The target is a bacterial protein containing a Schlafen AlbA-2 domain, and the sequence used here may cover only one domain. Its binding site spans a helix, a strand and nearby loops.

Target sequence: MIISALHTLIATGESLTLELKKSTAEKDRACRTLCAFANGGGGQVVFGVTPAGKIVGQMVTDRTLEELAQEFQGFEPPLFPQLQRVPVTVGMEVGLEVLLIRVERATHAPVSFRGIPCRSTPTS

Starting binder, an 89-residue helical miniprotein: MDPTIQQALDAFKKLSKEEARTQIKLLLFMYKEARKNAGGRPVSKETRRERKRLEKLLKQGAKTEKEKEEINILLGAAIKEIKELARNQ

Backbone model:
Amino acid sequence: MIISALHTLIATGESLTLELKKSTAEKDRACRTLCAFANGGGGQVVFGVTPAGKIVGQMVTDRTLEELAQEFQGFEPPLFPQLQRVPVTVGMEVGLEVLLIRVERATHAPVSFRGIPCRSTPTS
Amino acid sequence: MDPTIQQALDAFKKLSKEEARTQIKLLLFMYKEARKNAGGRPVSKETRRERKRLEKLLKQGAKTEKEKEEINILLGAAIKEIKELARNQ
Repeated sequence: MIISALHTLIATGESLTLELKKSTAEKDRACRTLCAFANGGGGQVVFGVTPAGKIVGQMVTDRTLEELAQEFQGFEPPLFPQLQRVPVTVGMEVGLEVLLIRVERATHAPVSFRGIPCRSTPTS
Repeated sequence: MDPTIQQALDAFKKLSKEEARTQIKLLLFMYKEARKNAGGRPVSKETRRERKRLEKLLKQGAKTEKEKEEINILLGAAIKEIKELARNQ
């Protein structure tokens, strides 16, 4: 994905298919949202973007991916979220990225996360 | 024919080379975590070779149609094992 497509996506705003998170520190909440998306029509969570749509970026490392993989173990049945990394420049900082996590509509039984079936909630 | 596996493979086919590398790194971390959550039983030598082969093909890139097919087979096997490990809890 290129940066212009990222700006276009963010401009659509939070919805039943899009959630914005400042960083992967919110990965537990993000997985509850991904579960809700999988039970709906699919959707994606974007890390490194505030709910207001400001790109702040984050460092994305192998540890970041490993910790996401640990959180993804909470999905029942298992999901296989798709990952995209978009390099961004924020002020004078280099090496920052936006991380997109996408799930498609689940093909079987409602998905739960850590024992709770999740549904999309309106963003506030 | 597991629809969840087919859906994941279909999505993988649409990825760019860089996207595919990141996705498979994530999948291999997920496999490692699924094994830990299932009690950490040792994997067979064959399974270890398959995972190493997948890593190698992804680092160098699949250059032939045979190698592309090999990646799809190895991905399907890894996804299937993750699902089986999760069922056994």

On the target, the site includes the helical stretch from Asp62 to Gln73, a loop carrying Pro78 and Phe80, the strand from Gln82 to Arg85, and a loop around Thr107. The binder faces it with helices 1, 2 and 4. All structures and binding changes here are a computational model's predictions, not observations. Each mutant is compared with the baseline, the best design so far, which is replaced only when a mutant outranks it.

What does T4N/K83I, in helices 1 and 4, do to the starting design? Predicted affinity is essentially unchanged. The binder's Thr4 touches the target's Phe80 and hydrogen-bonds to its Thr107; Asn4 keeps the bond but rests against the target's His108 instead. Ile83 meets Phe80 as Lys83 does, and the binder's Ala8 settles against that ring. Contacts are mostly traded, and the swaps' separate effects are unknown.

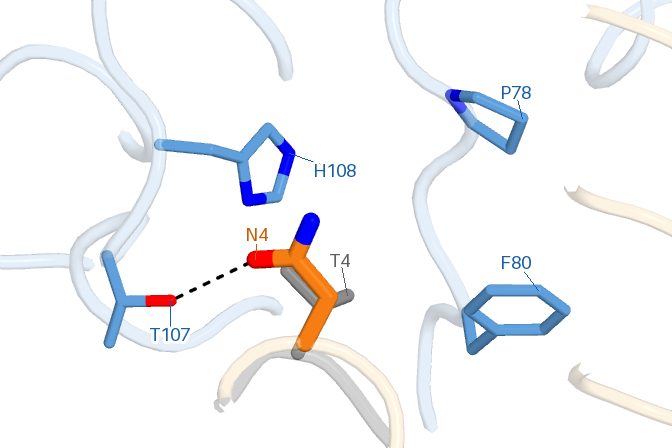
T4N with the target's Pro78, Phe80, Thr107 and His108; in close-ups the old side chain is gray, the new one orange and target residues blue. Here and below, any dashes link polar atoms that lie close in one sampled model; the text counts only contacts that most of the models share.

How does E33W/Q89E, in helix 2 and at the C-terminus, compare? It ranks level with the baseline. The binder's Glu33 lies against the target's Ala69, Gln70 and Gln73, close to the similarly negative Glu66. Trp33 keeps those contacts, removes the charge and hydrogen-bonds to the Glu66 backbone, yet the pair of swaps brings no net gain. Neither residue at position 89 holds on to the target.

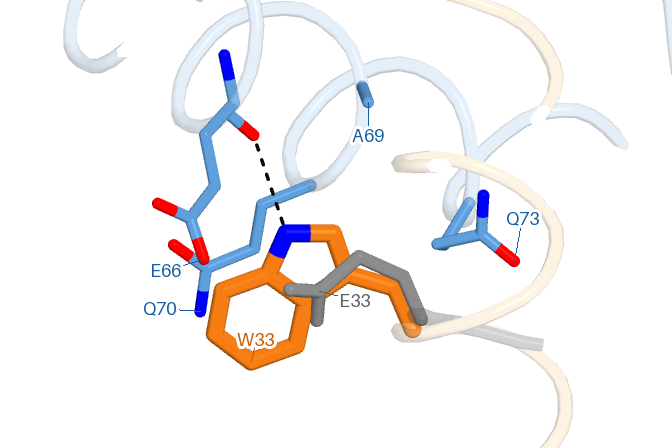
E33W with the target's Glu66, Ala69, Gln70 and Gln73.

What follows from Q23F, in helix 2? It is predicted to weaken binding greatly. The binder's Gln23 lies against the target's Gln82 and hydrogen-bonds to the backbone of Pro81 and Leu83. With Phe23, the model cannot place the binder reliably. A phenyl ring cannot make those bonds, so the likely cause is the loss of a polar anchor, perhaps compounded by bulk.

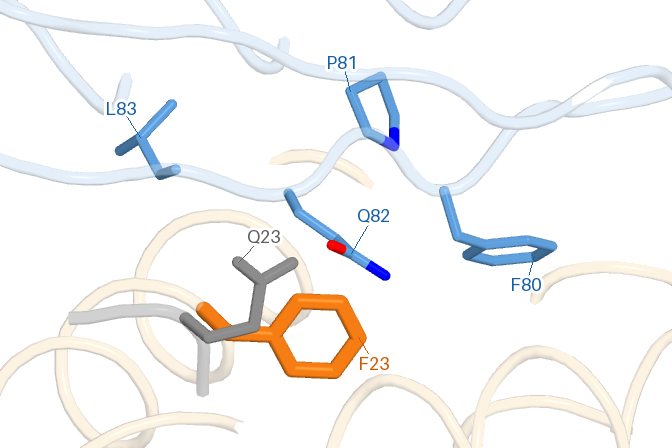
Q23F, overlaid on the baseline's pose, with the target's Phe80, Pro81, Gln82 and Leu83.

What about A8G/I79V, in helices 1 and 4? This mutant ranks lower. The binder's Ala8 grazes the target's Phe80, whereas Gly8 makes no lasting contact. Val79 still reaches the ring, with one carbon fewer than Ile79. Thinner cover for Phe80 could explain the drop, as could glycine loosening the helix, but neither swap can be singled out.

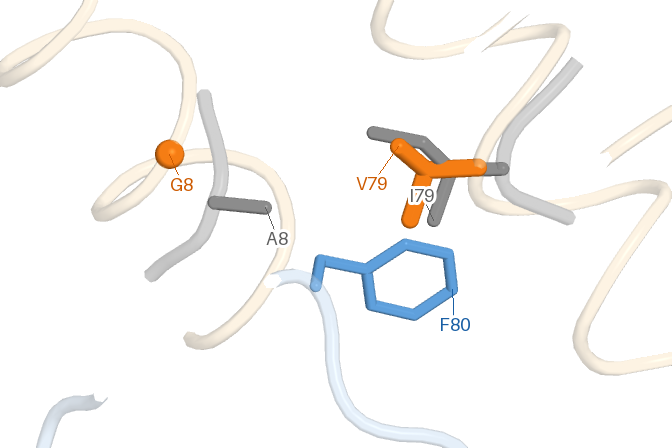
I79V and A8G with the target's Phe80.

How does A34L, in helix 2, fare? Predicted affinity is much lower. The binder's Ala34 only brushes the target's Gln73, while Leu34 presses against it. The binder's Asn37 gains a hydrogen bond to Gln73 and its Ala8 meets the target's Phe80, but Thr4 loses its bond to the target's Thr107 and Lys83 leaves Phe80. These distant changes suggest that the larger side chain shifts how the binder sits.

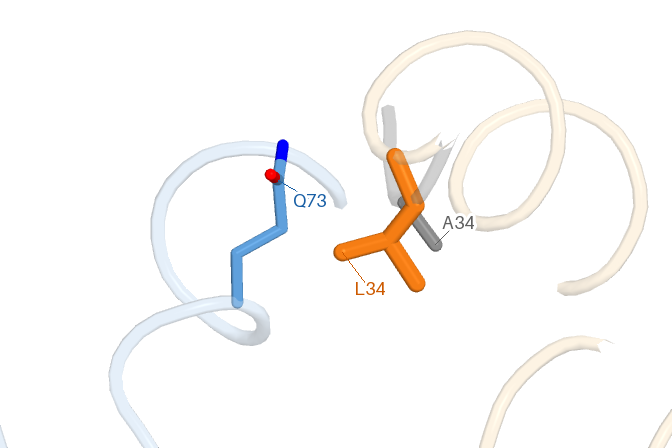
A34L with the target's Gln73.

What is the effect of A11G, in helix 1? Predicted binding stays about the same. The binder's Ala11 rests against the target's Gln82, and Gly11 keeps only a glancing contact. That methyl group apparently contributes little.

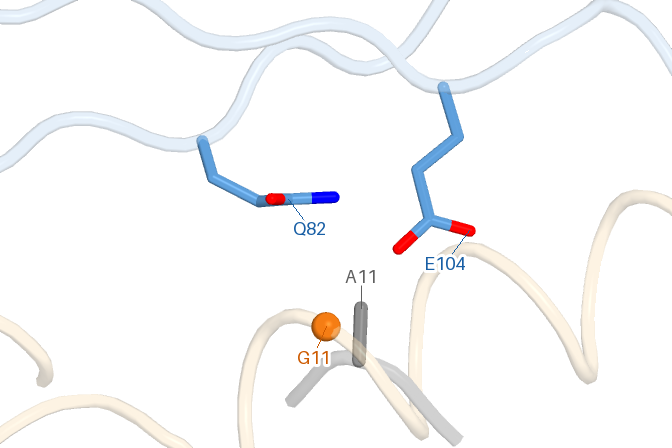
A11G with the target's Gln82 and Glu104.

And N37G, farther along helix 2? The ranking hardly moves. The binder's Asn37 skims the target's Gln73, and Gly37 gives up even that, suggesting that this side chain at the rim is dispensable.

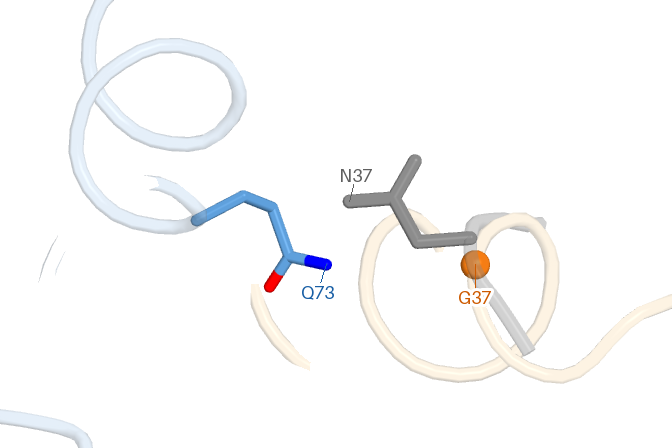
N37G with the target's Gln73.

What does N37D do at the same position? It is expected neither to help nor to hurt. Asp37 turns the faint contact of Asn37 into a hydrogen bond with the target's Gln73. At an exposed edge, such a bond may merely replace one with water, which fits the similar showing of Asn, Gly and Asp.

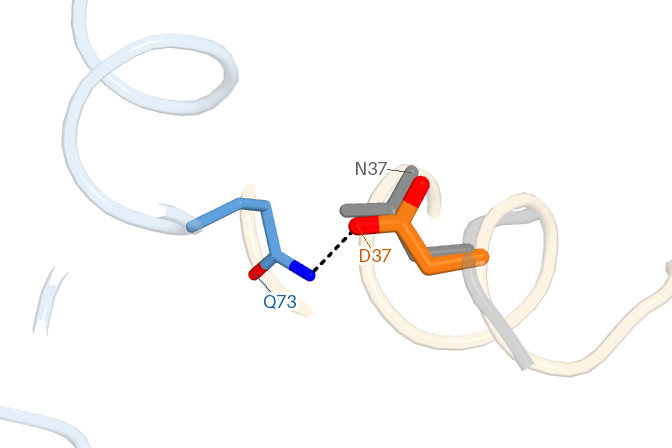
N37D with the target's Gln73.

Where does Q89N, at the C-terminus, rank? It is roughly even with the baseline. Neither Gln89 nor Asn89 engages the target consistently. A hydrogen bond appears between the binder's Glu19 and the backbone of the target's Met1, with no evident benefit.

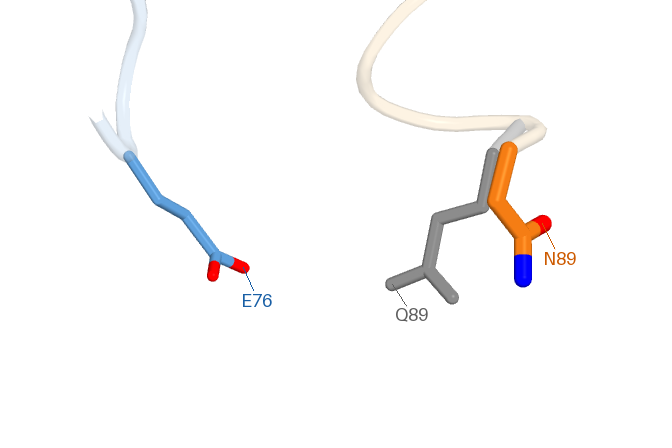
Q89N with the target's Glu76.

What happens with L26E, in the middle of helix 2? It is expected to hurt binding severely. The binder's Leu26 nestles against a nonpolar patch formed by the target's Ala69, Phe72 and Leu83. The mutant adopts a different pose, in which Glu26 merely grazes the target's Ala5. Burying a carboxylate without a partner is costly, which probably makes the original arrangement untenable.

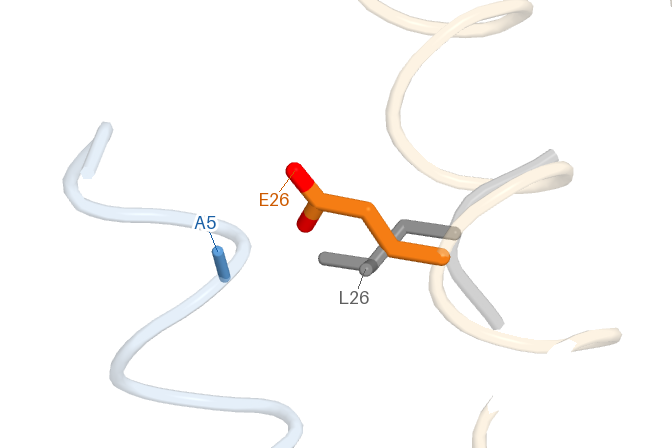
L26E, with the old binder overlaid on the new pose, and the target's Ala5.

How does the charge reversal E33R play out? Predicted affinity is little changed. Arg33 keeps the contacts with the target's Gln70 and Gln73 and ends the like-charge pairing with its Glu66, but forms no salt bridge there. Contact with the target's Ala69 goes, as does the salt bridge from the binder's Lys32 to Glu66. Gains and losses may cancel.

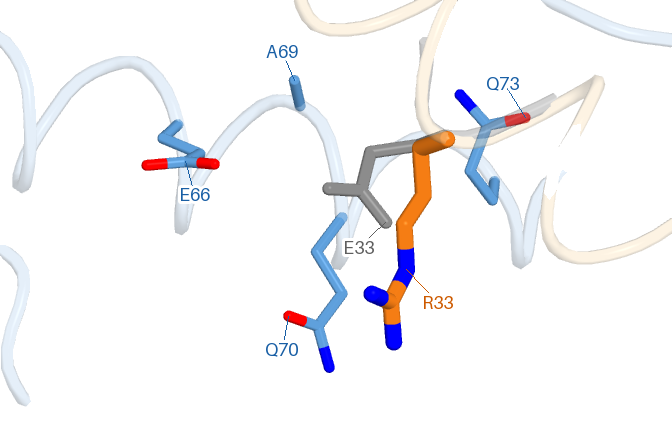
E33R with the target's Glu66, Ala69, Gln70 and Gln73.

What does I79M, in helix 4, bring? It is predicted to strengthen binding, and becomes the baseline. Both Ile79 and Met79 touch the target's Phe80, but methionine's longer, unbranched chain may fit the ring better. Elsewhere, the binder's Phe12 reaches the target's Gln82, Lys83 reaches Pro78, and Glu19 bonds to the Met1 backbone. That last bond also appears with Q89N, so it is an unlikely explanation.

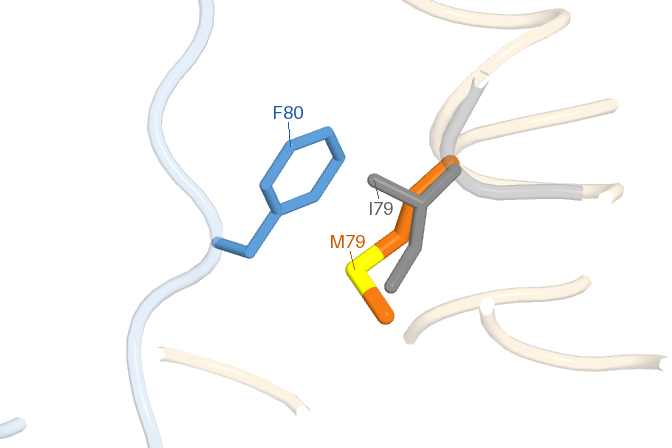
I79M with the target's Phe80.

With Met79 in place, what does E33A do? It ranks higher and is carried forward. In this baseline, the binder's Glu33 hydrogen-bonds to the target's Gln70 and still sits near Glu66. Ala33 sheds both the bond and the charge while staying against Gln70 and Gln73, and the binder's Phe12 and Gln23 lose side-chain contact with the target's Gln82. Removing repulsion is probably not the whole story, since the Trp and Arg mutants do that too, albeit on the earlier baseline. A small, helix-favoring residue may simply fit best.

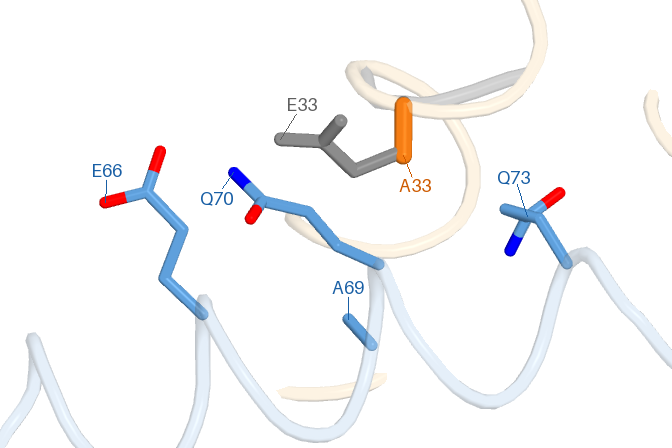
E33A with the target's Glu66, Ala69, Gln70 and Gln73.

What if M79I now restores the original residue? Predicted affinity is lower. Ile79 still touches the target's Phe80, and the binder's Gln7 and Gln23 pick up contacts with the target's Thr107 and Gln82, but Lys83 slips off Pro78. Methionine thus wins in both backgrounds, perhaps partly by seating helix 4 better against this loop.

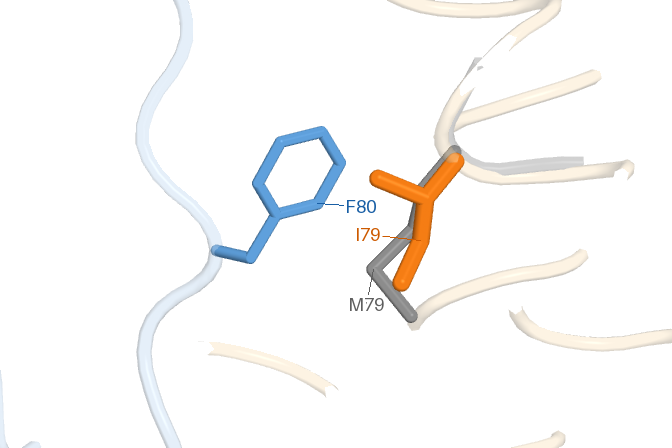
M79I with the target's Phe80.

How does R51V/K83M, in helices 3 and 4, turn out? It is expected to help, and takes over as the baseline. Neither Arg51 nor Val51 has a lasting contact with the target. Met83 lies against the target's Pro78 and Phe80 as Lys83 does, but without a charge beside those nonpolar rings. The binder's Asp2 also gains a hydrogen bond to the target's His108, and the Thr4 backbone gains one to Thr107. A nonpolar residue at 83 is a plausible contributor, but the swaps are not tested separately, and the earlier T4N/K83I shows no gain.

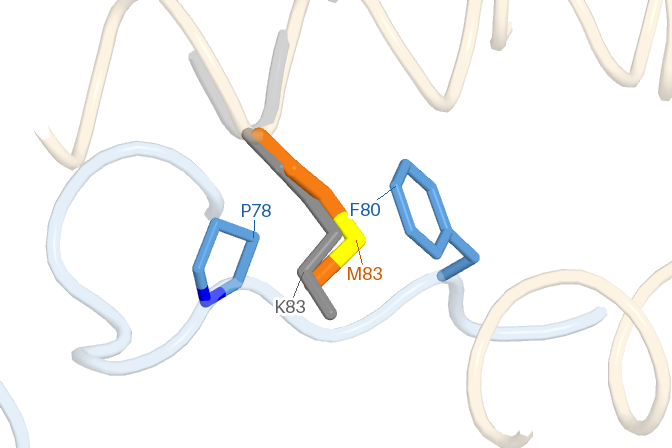
K83M with the target's Pro78 and Phe80.

What comes of I82R, in helix 4? It is predicted to weaken binding. The binder's Ile82 sits against the target's Phe80. Arg82 keeps that contact, reaches Pro78 and hydrogen-bonds to Gln73, as does the backbone of the binder's Met30. Despite these additions, placing a charge in a largely nonpolar cluster probably costs more than the bonds repay.

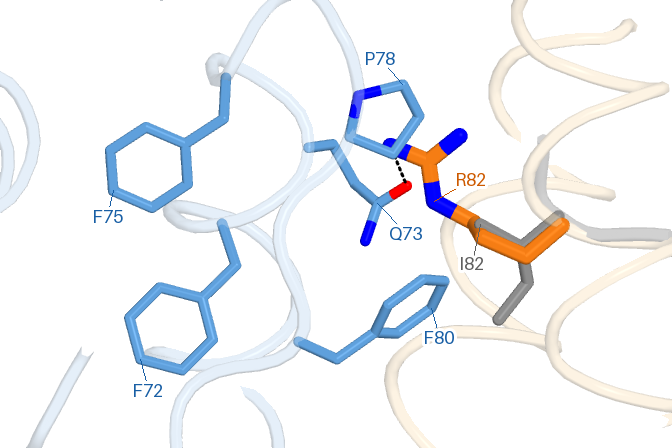
I82R with the target's Phe72, Gln73, Phe75, Pro78 and Phe80.

How does M83I, one residue along, compare? It ranks alongside the baseline, which keeps Met83. Ile83 covers the target's Pro78 and Phe80 just as methionine does, so this position seems less particular about shape than position 79.

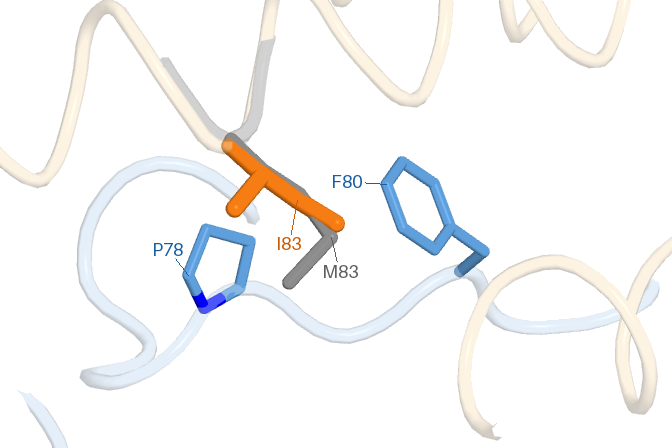
M83I with the target's Pro78 and Phe80.

The best design overall is E33A/R51V/I79M/K83M. It ranks far higher than the start, and its interface is modelled with confidence.

Final sequence: MDPTIQQALDAFKKLSKEEARTQIKLLLFMYKAARKNAGGRPVSKETRREVKRLEKLLKQGAKTEKEKEEINILLGAAMKEIMELARNQ

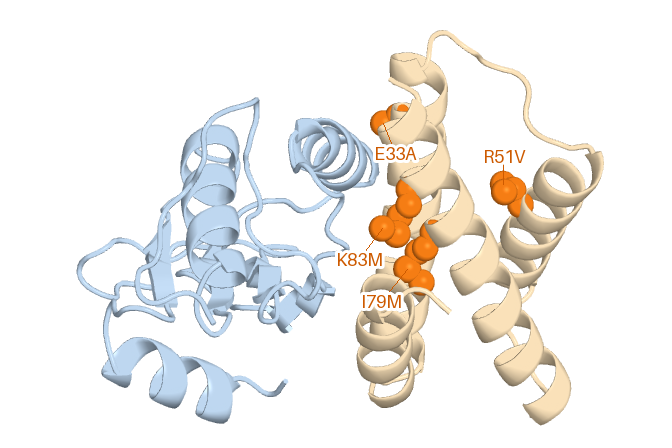
The final complex, with the target pale blue, the binder pale orange and side chains that differ from the start as orange spheres.

For this target, the predictions favor a nonpolar core with a well-placed polar anchor. The binder's Leu26 and Met30 cover the target's Ala69 and Phe72, while Gln23 hydrogen-bonds to the target's backbone at Pro81 and Leu83. The target's Phe80 is surrounded by binder side chains, including Leu27 and Met30. There the predictions favor methionine at 79, isoleucine over arginine at 82, and either methionine or isoleucine at 83. Facing the target's Gln70 and Gln73, they favor small alanines at 33 and 34.

Around this core, the binder's Lys25 and Lys32 form salt bridges with the target's Asp62 and Glu66, and Asp2, Thr4 and Gln7 hydrogen-bond to the loop from Glu104 to His108, though their individual worth is untested. Binder positions 11, 37 and 89 appear tolerant. The predictions argue against a charge at 26 or 82, an aromatic ring in place of Gln23, and added bulk at 34. They also give little reason to chase hydrogen bonds to the target's Gln73, as no mutant that gains one ranks higher.